# Nanobody design review: a betaproteobacterial response regulatory domain

The target is a response regulatory domain-containing protein from Betaproteobacteria.

Target sequence: MSSARATDPPPGTLNCFLVEDSPLIRENLIATLQEMLDLEVVGQAEDEAGALRWLHDEAVPCDIVIIDIFLKRGTGLSLLPKARLLQPEAKLVVLSNYATADMRRRCAELGADRVFDKSSELDELIAYCLDLASSRA

Starting nanobody, numbered sequentially along the chain: QLQLVESGGGLVQAGGSLRLSCTASGSVRVAGWFRQGPGKEREFVAYIDLFEDEIYYADSVKGRFTISRDNAKNTLYLQMNSLKSEDTAVYYCAATGANPNKRAVWGKGTRVTVSS

Predicted complex (target, then binder):
Amino acid sequence: MSSARATDPPPGTLNCFLVEDSPLIRENLIATLQEMLDLEVVGQAEDEAGALRWLHDEAVPCDIVIIDIFLKRGTGLSLLPKARLLQPEAKLVVLSNYATADMRRRCAELGADRVFDKSSELDELIAYCLDLASSRA
Amino acid sequence: QLQLVESGGGLVQAGGSLRLSCTASGSVRVAGWFRQGPGKEREFVAYIDLFEDEIYYADSVKGRFTISRDNAKNTLYLQMNSLKSEDTAVYYCAATGANPNKRAVWGKGTRVTVSS
């Protein structure tokens, strides 16, 4: 489906930017999101540097930014306040294998709108995106 | 409520310099400058993450613009050198507070006009 003009996206289609360092996880997430939702991944990145380059130089307005947090380094956490500034209308969502209560609190303090556990809350992420699509249609 | 006040805009000849200031009424985590030229969409210019001490510039301004801060005055600066006609725009300061779970706050803007 390539008939929409660049300035007139289809109603109800979510524009998503995805940050995930694992190519396999990233490909699977994109496939799942696009299968279950009317959603277009308008950009993707593997790390903070790539995400900032996209946000600085290539960005289009997003409805949702999904960031997978890397536990060994805080690069995903530090991206949240920058993404809040650079995508002011987007919902900032963290997707993490380690969504403890402390991690959820830290992400919220840094600007996340929601945090979902990658292993147990993907259905909740889908439901959130469906609600978002309805409110933005 | 975090508030931002820009100053320092004006008319300058091409090749000249200006320094913009943005004073915040409260604690700031990430702050930066955006601009909107005539008939154009607003675009990113530069930002600083005050907690990570990181600075980023748009490609169009790298080497010509420098962002800096004075923490005692709670003020962000944009030093603009080697100005070009395409730098003509309203420049906006924007920031997230120390608790950035709220939307970014924007100033009213300050106009910079670069004449040939």
């Amino acid at each position: 489906m390539s008939s929409a003009r660049a300035t007139d996206p289809p109603p109800g289609t979510l524009n998503c930017f995805l940050v995930e360092d694992s190519p396999l996880i990233r490909e699977n997430l994109i496939a799942t999101l696009q299968e279950m939702l009317d959603l277009e991944v308008v950009g993707q990145a593997e790390d903070e540097a790539g995400a900032l380059r996209w946000l600085h130089d290539e960005a289009v307005p997003c409805d949702i930014v999904i960031i997978d947090i890397f536990l060994k380094r805080g690069t995903g956490l530090s991206l949240l306040p920058k993404a809040r500034l650079l995508q002011p209308e987007a919902k900032l969502v963290v997707l993490s294998n380690y969504a403890t209560a402390d991690m959820r609190r830290r992400c919220a303090e840094l600007g996340a709108d929601r945090v979902f556990d990658k292993s147990s809350e993907l259905d909740e992420l889908i439901a959130y995106c469906l609600d978002l699509a309805s409110s933005r249609a | 409520q975090l508030q931002l006040v820009e100053s320092g805009g004006g008319l300058v000849q091409a090749g000249g310099s200006l320094r913009l200031s943005c004073t915040a009424s409260g604690s700031v985590r990430v702050a930066g400058w955006f601009r909107q030229g005539p008939g154009k969409e607003r675009e990113f210019v530069a930002y600083i993450d005050l907690f990570e001490d990181e600075i980023y510039y748009a490609d169009s301004v790298k080497g010509r613009f420098t962002i800096s801060r004075d923490n005692a005055k709670n003020t962000l600066y944009l030093q603009m050198n080697s100005l070009k006609s395409e730098d003509t725009a309203v420049y906006y300061c924007a920031a997230t507070g120390a608790n950035p779970n709220k939307r970014a706050v924007w100033g009213k803007g300050t106009r910079v006009t670069v004449s040939s």

All structures and outcomes here come from computation, and none has been measured by experiment.

## The surface around target H56, P81 and K82

The first candidate makes the substitution Y56→W in the starting nanobody, whose tyrosine rests against target H56. Predicted affinity decreases, so the starting design remains the running best. The variant cannot be placed reliably on the target, perhaps because the larger indole ring does not fit.

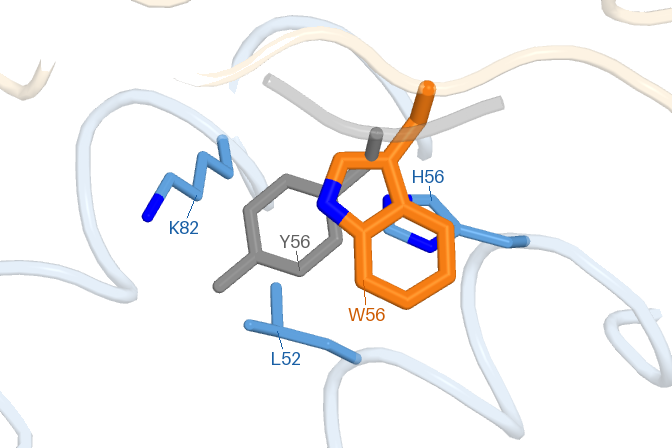
Y56→W near target L52, H56 and K82, with the old side chain gray, the new one orange and target residues blue. The close-ups each come from a single predicted structure, whose polar contacts are dashed; a bond that most other predictions lack is treated as absent in the text.

The next candidate combines V30→M and Y47→W. Binder V30 touches target P81 and K82, while binder Y47 hydrogen-bonds to target H56 and lies against H56, K82, L85 and L86. Predicted binding is far weaker. No dependable binding mode emerges, and either enlarged side chain could be responsible.

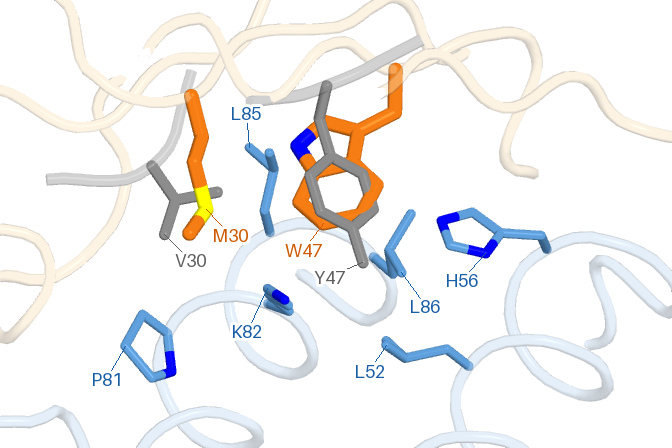
V30→M and Y47→W with target H56, P81, K82, L85 and L86.

R29→Y replaces a binder arginine that contacts target P81. This candidate is predicted to bind more tightly and becomes the running best. The tyrosine keeps that contact and also reaches target L110. Elsewhere, binder T96 gains contact with target L85, and binder E54 loses its salt bridge to target K82. An aromatic ring probably suits the nonpolar proline and leucine better than a flexible, charged chain does.

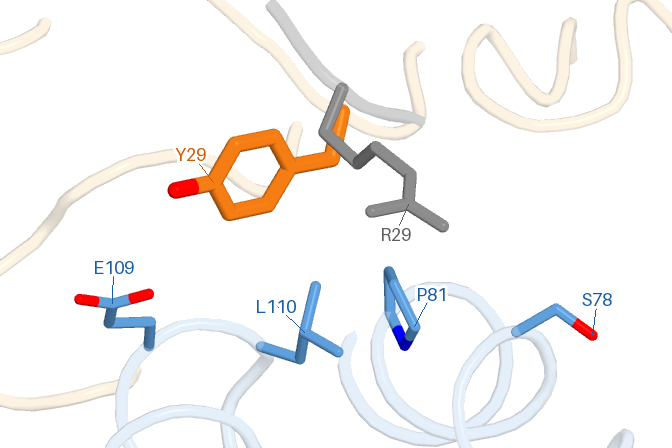
R29→Y beside target S78, P81, E109 and L110.

## From target K82 and L85 to the loops at P88 and G111

With Y29 carried forward, K102→R changes a binder lysine that touches target G111. Predicted affinity is essentially unchanged, and the lysine stays. Arginine adds a contact with target A108, apparently to little benefit.

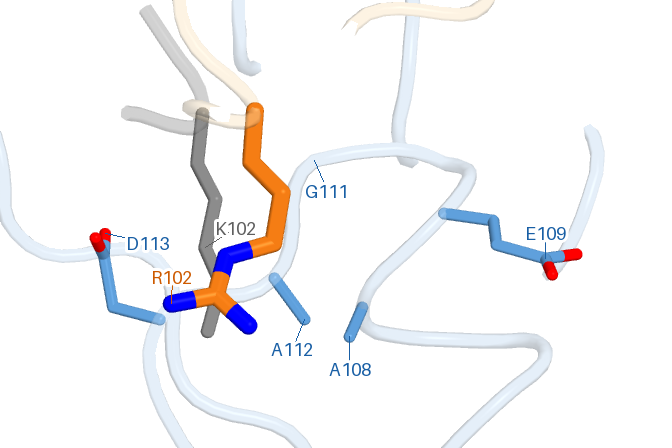
K102→R near target A108, G111 and D113.

D49→M replaces the binder aspartate that lies against target K82 and forms a salt bridge with it. The candidate scores far below the running best. Its position on the target is unresolved, plausibly because neutral methionine cannot pair with the lysine's charge.

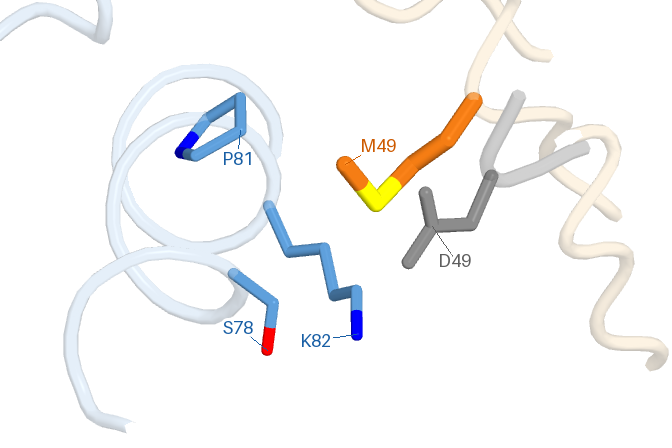
D49→M with target S78, P81 and K82.

Another candidate pairs K102→R with A104→R, at binder residues that touch target G111 and L85, respectively. It is expected to be a much weaker binder. No reliable complex is predicted. Since K102→R alone makes little difference, suspicion falls on position 104.

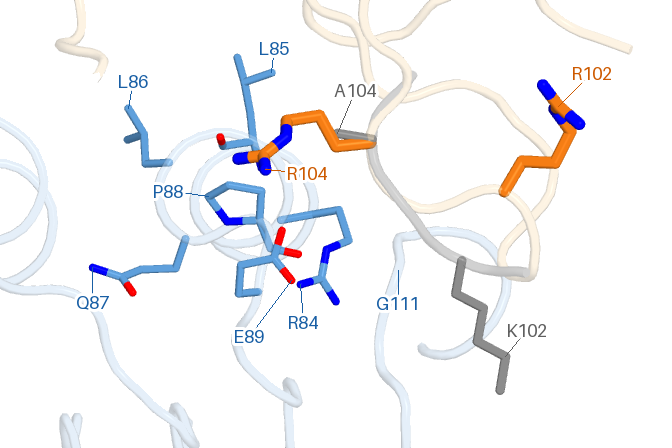
K102→R and A104→R laid onto the earlier design's pose, near target R84, L85, P88 and G111.

A104→R is then made alone, replacing the small binder side chain that meets target L85. Predicted affinity decreases sharply, again without a trustworthy placement. This substitution is therefore damaging by itself, possibly because a long, charged chain is hard to accommodate beside the leucine.

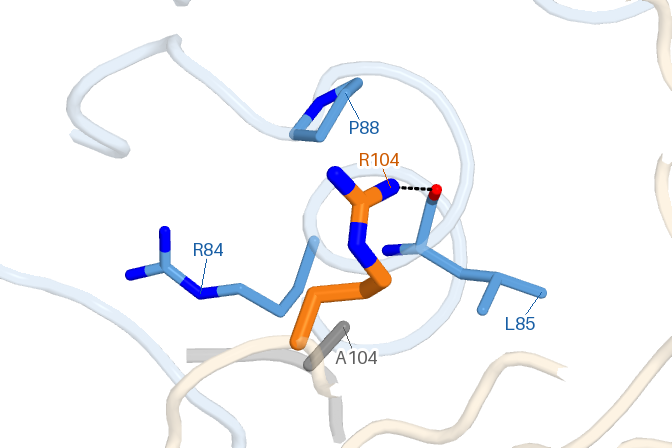
A104→R beside target R84, L85 and P88.

The following candidate joins A31→M to A104→R. Binder A31 has no consistent contact with the target, whereas binder A104 touches target L85. The pair scores below the running best, though by less than A104→R alone. Here the arginine hydrogen-bonds to the backbone of target L85 and lies along L85 and P88. The methionine forms no lasting target contact, so it seems to soften the loss indirectly.

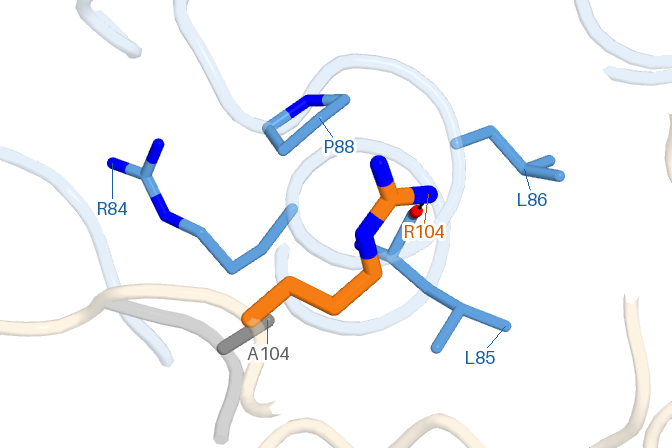
A104→R with target R84, L85, L86 and P88.

R103→K alters a binder arginine that sits near two other positive residues, target R84 and K91. The candidate scores about level with the running best and is not kept. Lysine is still close to target K91, so some repulsion probably persists.

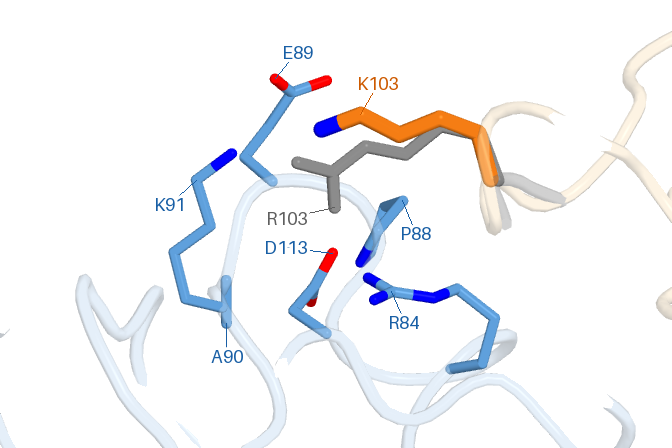
R103→K near target R84, K91 and D113.

## The histidine and leucine patch and nearby basic residues

Y47→W on its own replaces the binder tyrosine that hydrogen-bonds to target H56 and nestles against H56, K82, L85 and L86. This candidate is predicted to bind far more weakly, and no clear binding mode is found. Tryptophan is aromatic too, but it is larger and lacks the hydroxyl, which suggests that a ring alone is not enough.

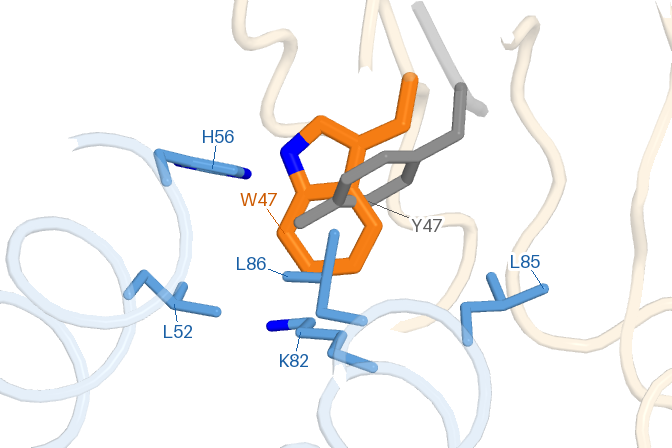
Y47→W among target H56, K82, L85 and L86.

Y47→R exchanges the same tyrosine, with its hydrogen bond and leucine contacts, for a positive side chain. Predicted binding is again much weaker, and the complex is poorly defined. Arginine probably covers the leucines less well and may repel target K82. Both replacements point to a preference for tyrosine's shape and hydroxyl.

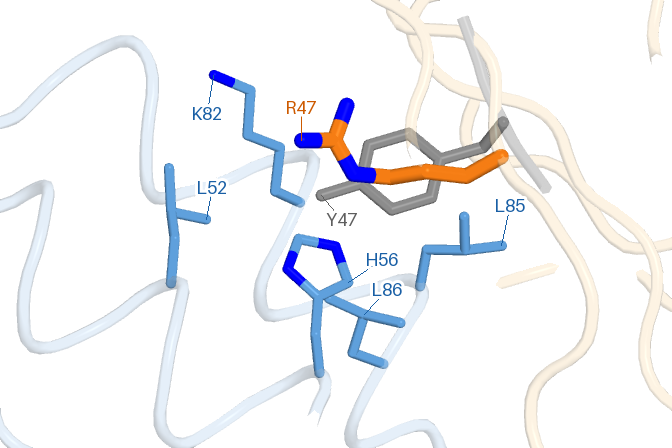
Y47→R among target H56, K82, L85 and L86.

R103→W removes the binder's positive charge near target R84 and K91. The candidate falls far below the running best, with no settled position on the target. Any relief from repulsion appears to be outweighed, perhaps by the cost of a bulky ring in polar surroundings.

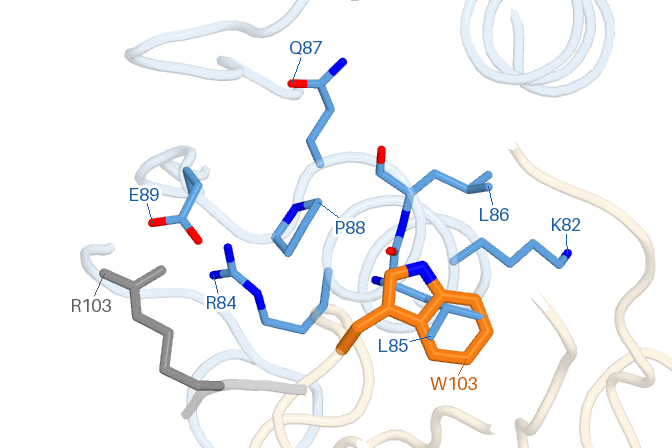
R103→W laid onto the earlier design's pose, near target R84, L85, P88 and E89.

## The binder's loops and their supporting residues

T96→V and N101→P come together. Binder T96 contacts target P81, R84 and L85, while binder N101 has no regular partner on the target. Predicted affinity increases, and both substitutions join the running best. Valine keeps the threonine's contacts, proline meets target E109, and binder Y29 gains a hydrogen bond to the backbone of that glutamate. Valine may suit the largely nonpolar patch and proline may stiffen the loop, but their contributions cannot be separated.

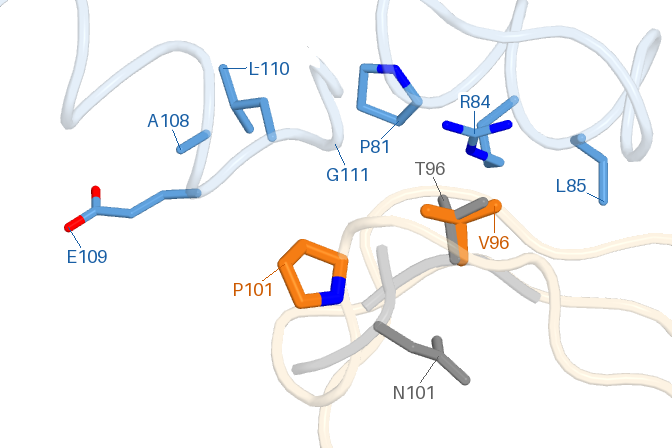
T96→V and N101→P with target P81, R84, L85 and E109.

A31→M is now made alone, at a binder position that does not consistently touch the target. The candidate is expected to be a stronger binder and takes over as the running best. Methionine has no stable target partner either, so contacts do not explain the gain. It may improve packing within the nanobody.

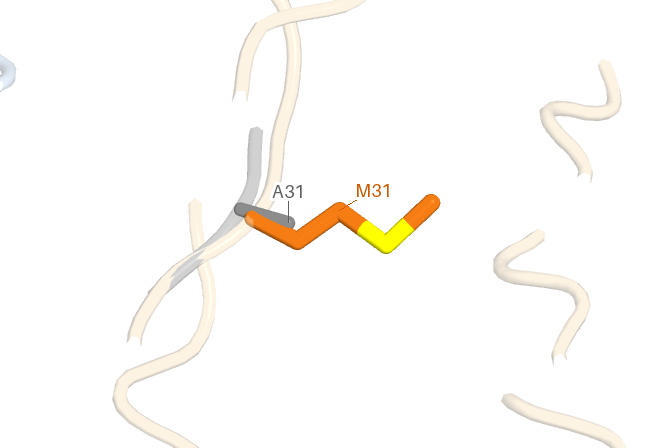
A31→M, with no target residue close enough to be drawn.

On that background, Y29→E is combined with K102→Q. Binder Y29 touches target P81 and L110 and hydrogen-bonds to the E109 backbone. Binder K102 lies against target G111 and D113, and its backbone hydrogen-bonds to target R84. Predicted affinity decreases greatly, and the nanobody shifts position. The glutamate forms a salt bridge with target K82, while the glutamine only grazes target P81 and L110. Target L85 loses binder V30 and meets binder A94, A104 and W106. The new charge pair may draw the nanobody out of place, though neither substitution is tested alone.

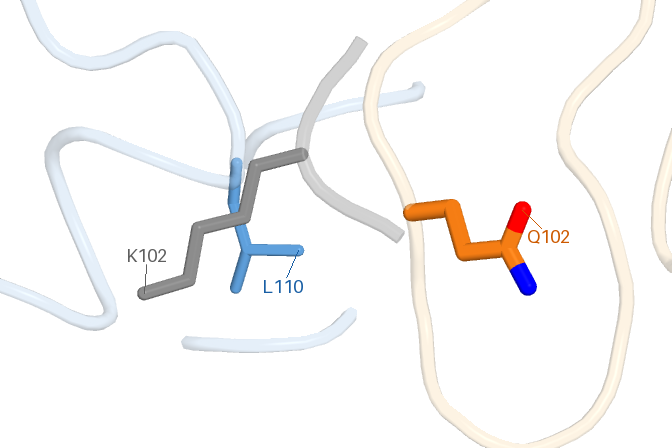
K102→Q near target L110, with the old binder laid onto the new pose.

A95→D and R103→L change binder residues that only brush target L85 and R84, respectively. This candidate is predicted to bind much more weakly and cannot be positioned with confidence. Burying an aspartate near the leucine could be costly, as could a nonpolar residue at binder position 103, and the pair leaves the cause open.

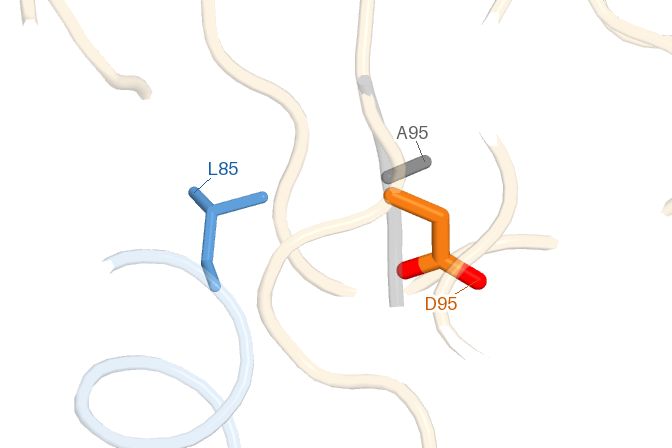
A95→D laid onto the earlier design's pose, beside target L85.

D49→Y puts a ring in place of the binder aspartate that pairs with target K82. Predicted binding is weaker than for the running best. Tyrosine touches target S78 and K82, and binder E54 regains its salt bridge to that lysine. This may partly compensate, but the losses with both tyrosine and methionine suggest that the negative charge is best supplied from position 49.

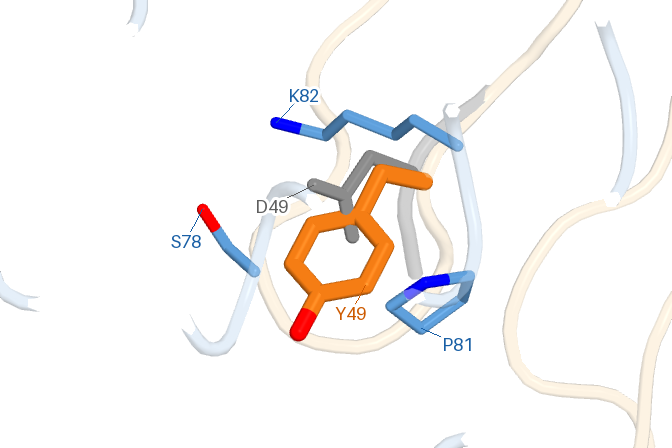
D49→Y with target S78, P81 and K82.

## The interface as a whole

The best design overall carries R29→Y, A31→M, T96→V and N101→P. It scores far above the starting nanobody, and its interface is predicted with confidence.

Final sequence: QLQLVESGGGLVQAGGSLRLSCTASGSVYVMGWFRQGPGKEREFVAYIDLFEDEIYYADSVKGRFTISRDNAKNTLYLQMNSLKSEDTAVYYCAAVGANPPKRAVWGKGTRVTVSS

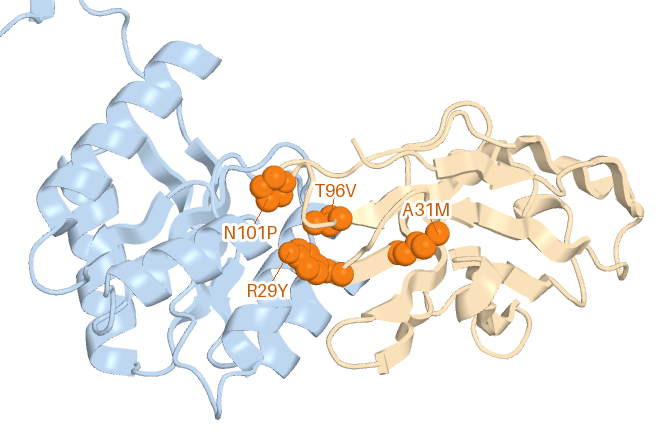
The whole final complex, with the target pale blue, the binder pale orange and side chains that differ from the start as orange spheres.

The predictions favor a binder that covers target P81, L85, L86 and L110 with nonpolar side chains and gives target H56 and K82 polar partners. That means tyrosine at binder position 47 for the histidine and neighboring leucines, aspartate at 49 for the lysine, and tyrosine at 29 across target P81 and L110. Binder V30, F34 and F44 complete the nonpolar cover in the model, although none is varied alone.

They also favor valine at binder position 96 together with proline at 101, and methionine at 31 despite its lack of consistent target contact. Lysine and arginine serve about equally at 102 and 103, and alanine is preferred to arginine at 104.

The changes to avoid in the binder, as predicted, are tryptophan at 47, 56 or 103, arginine at 47 or 104, and loss of the acid at 49. The pairs Y29→E with K102→Q and A95→D with R103→L are also strongly disfavored.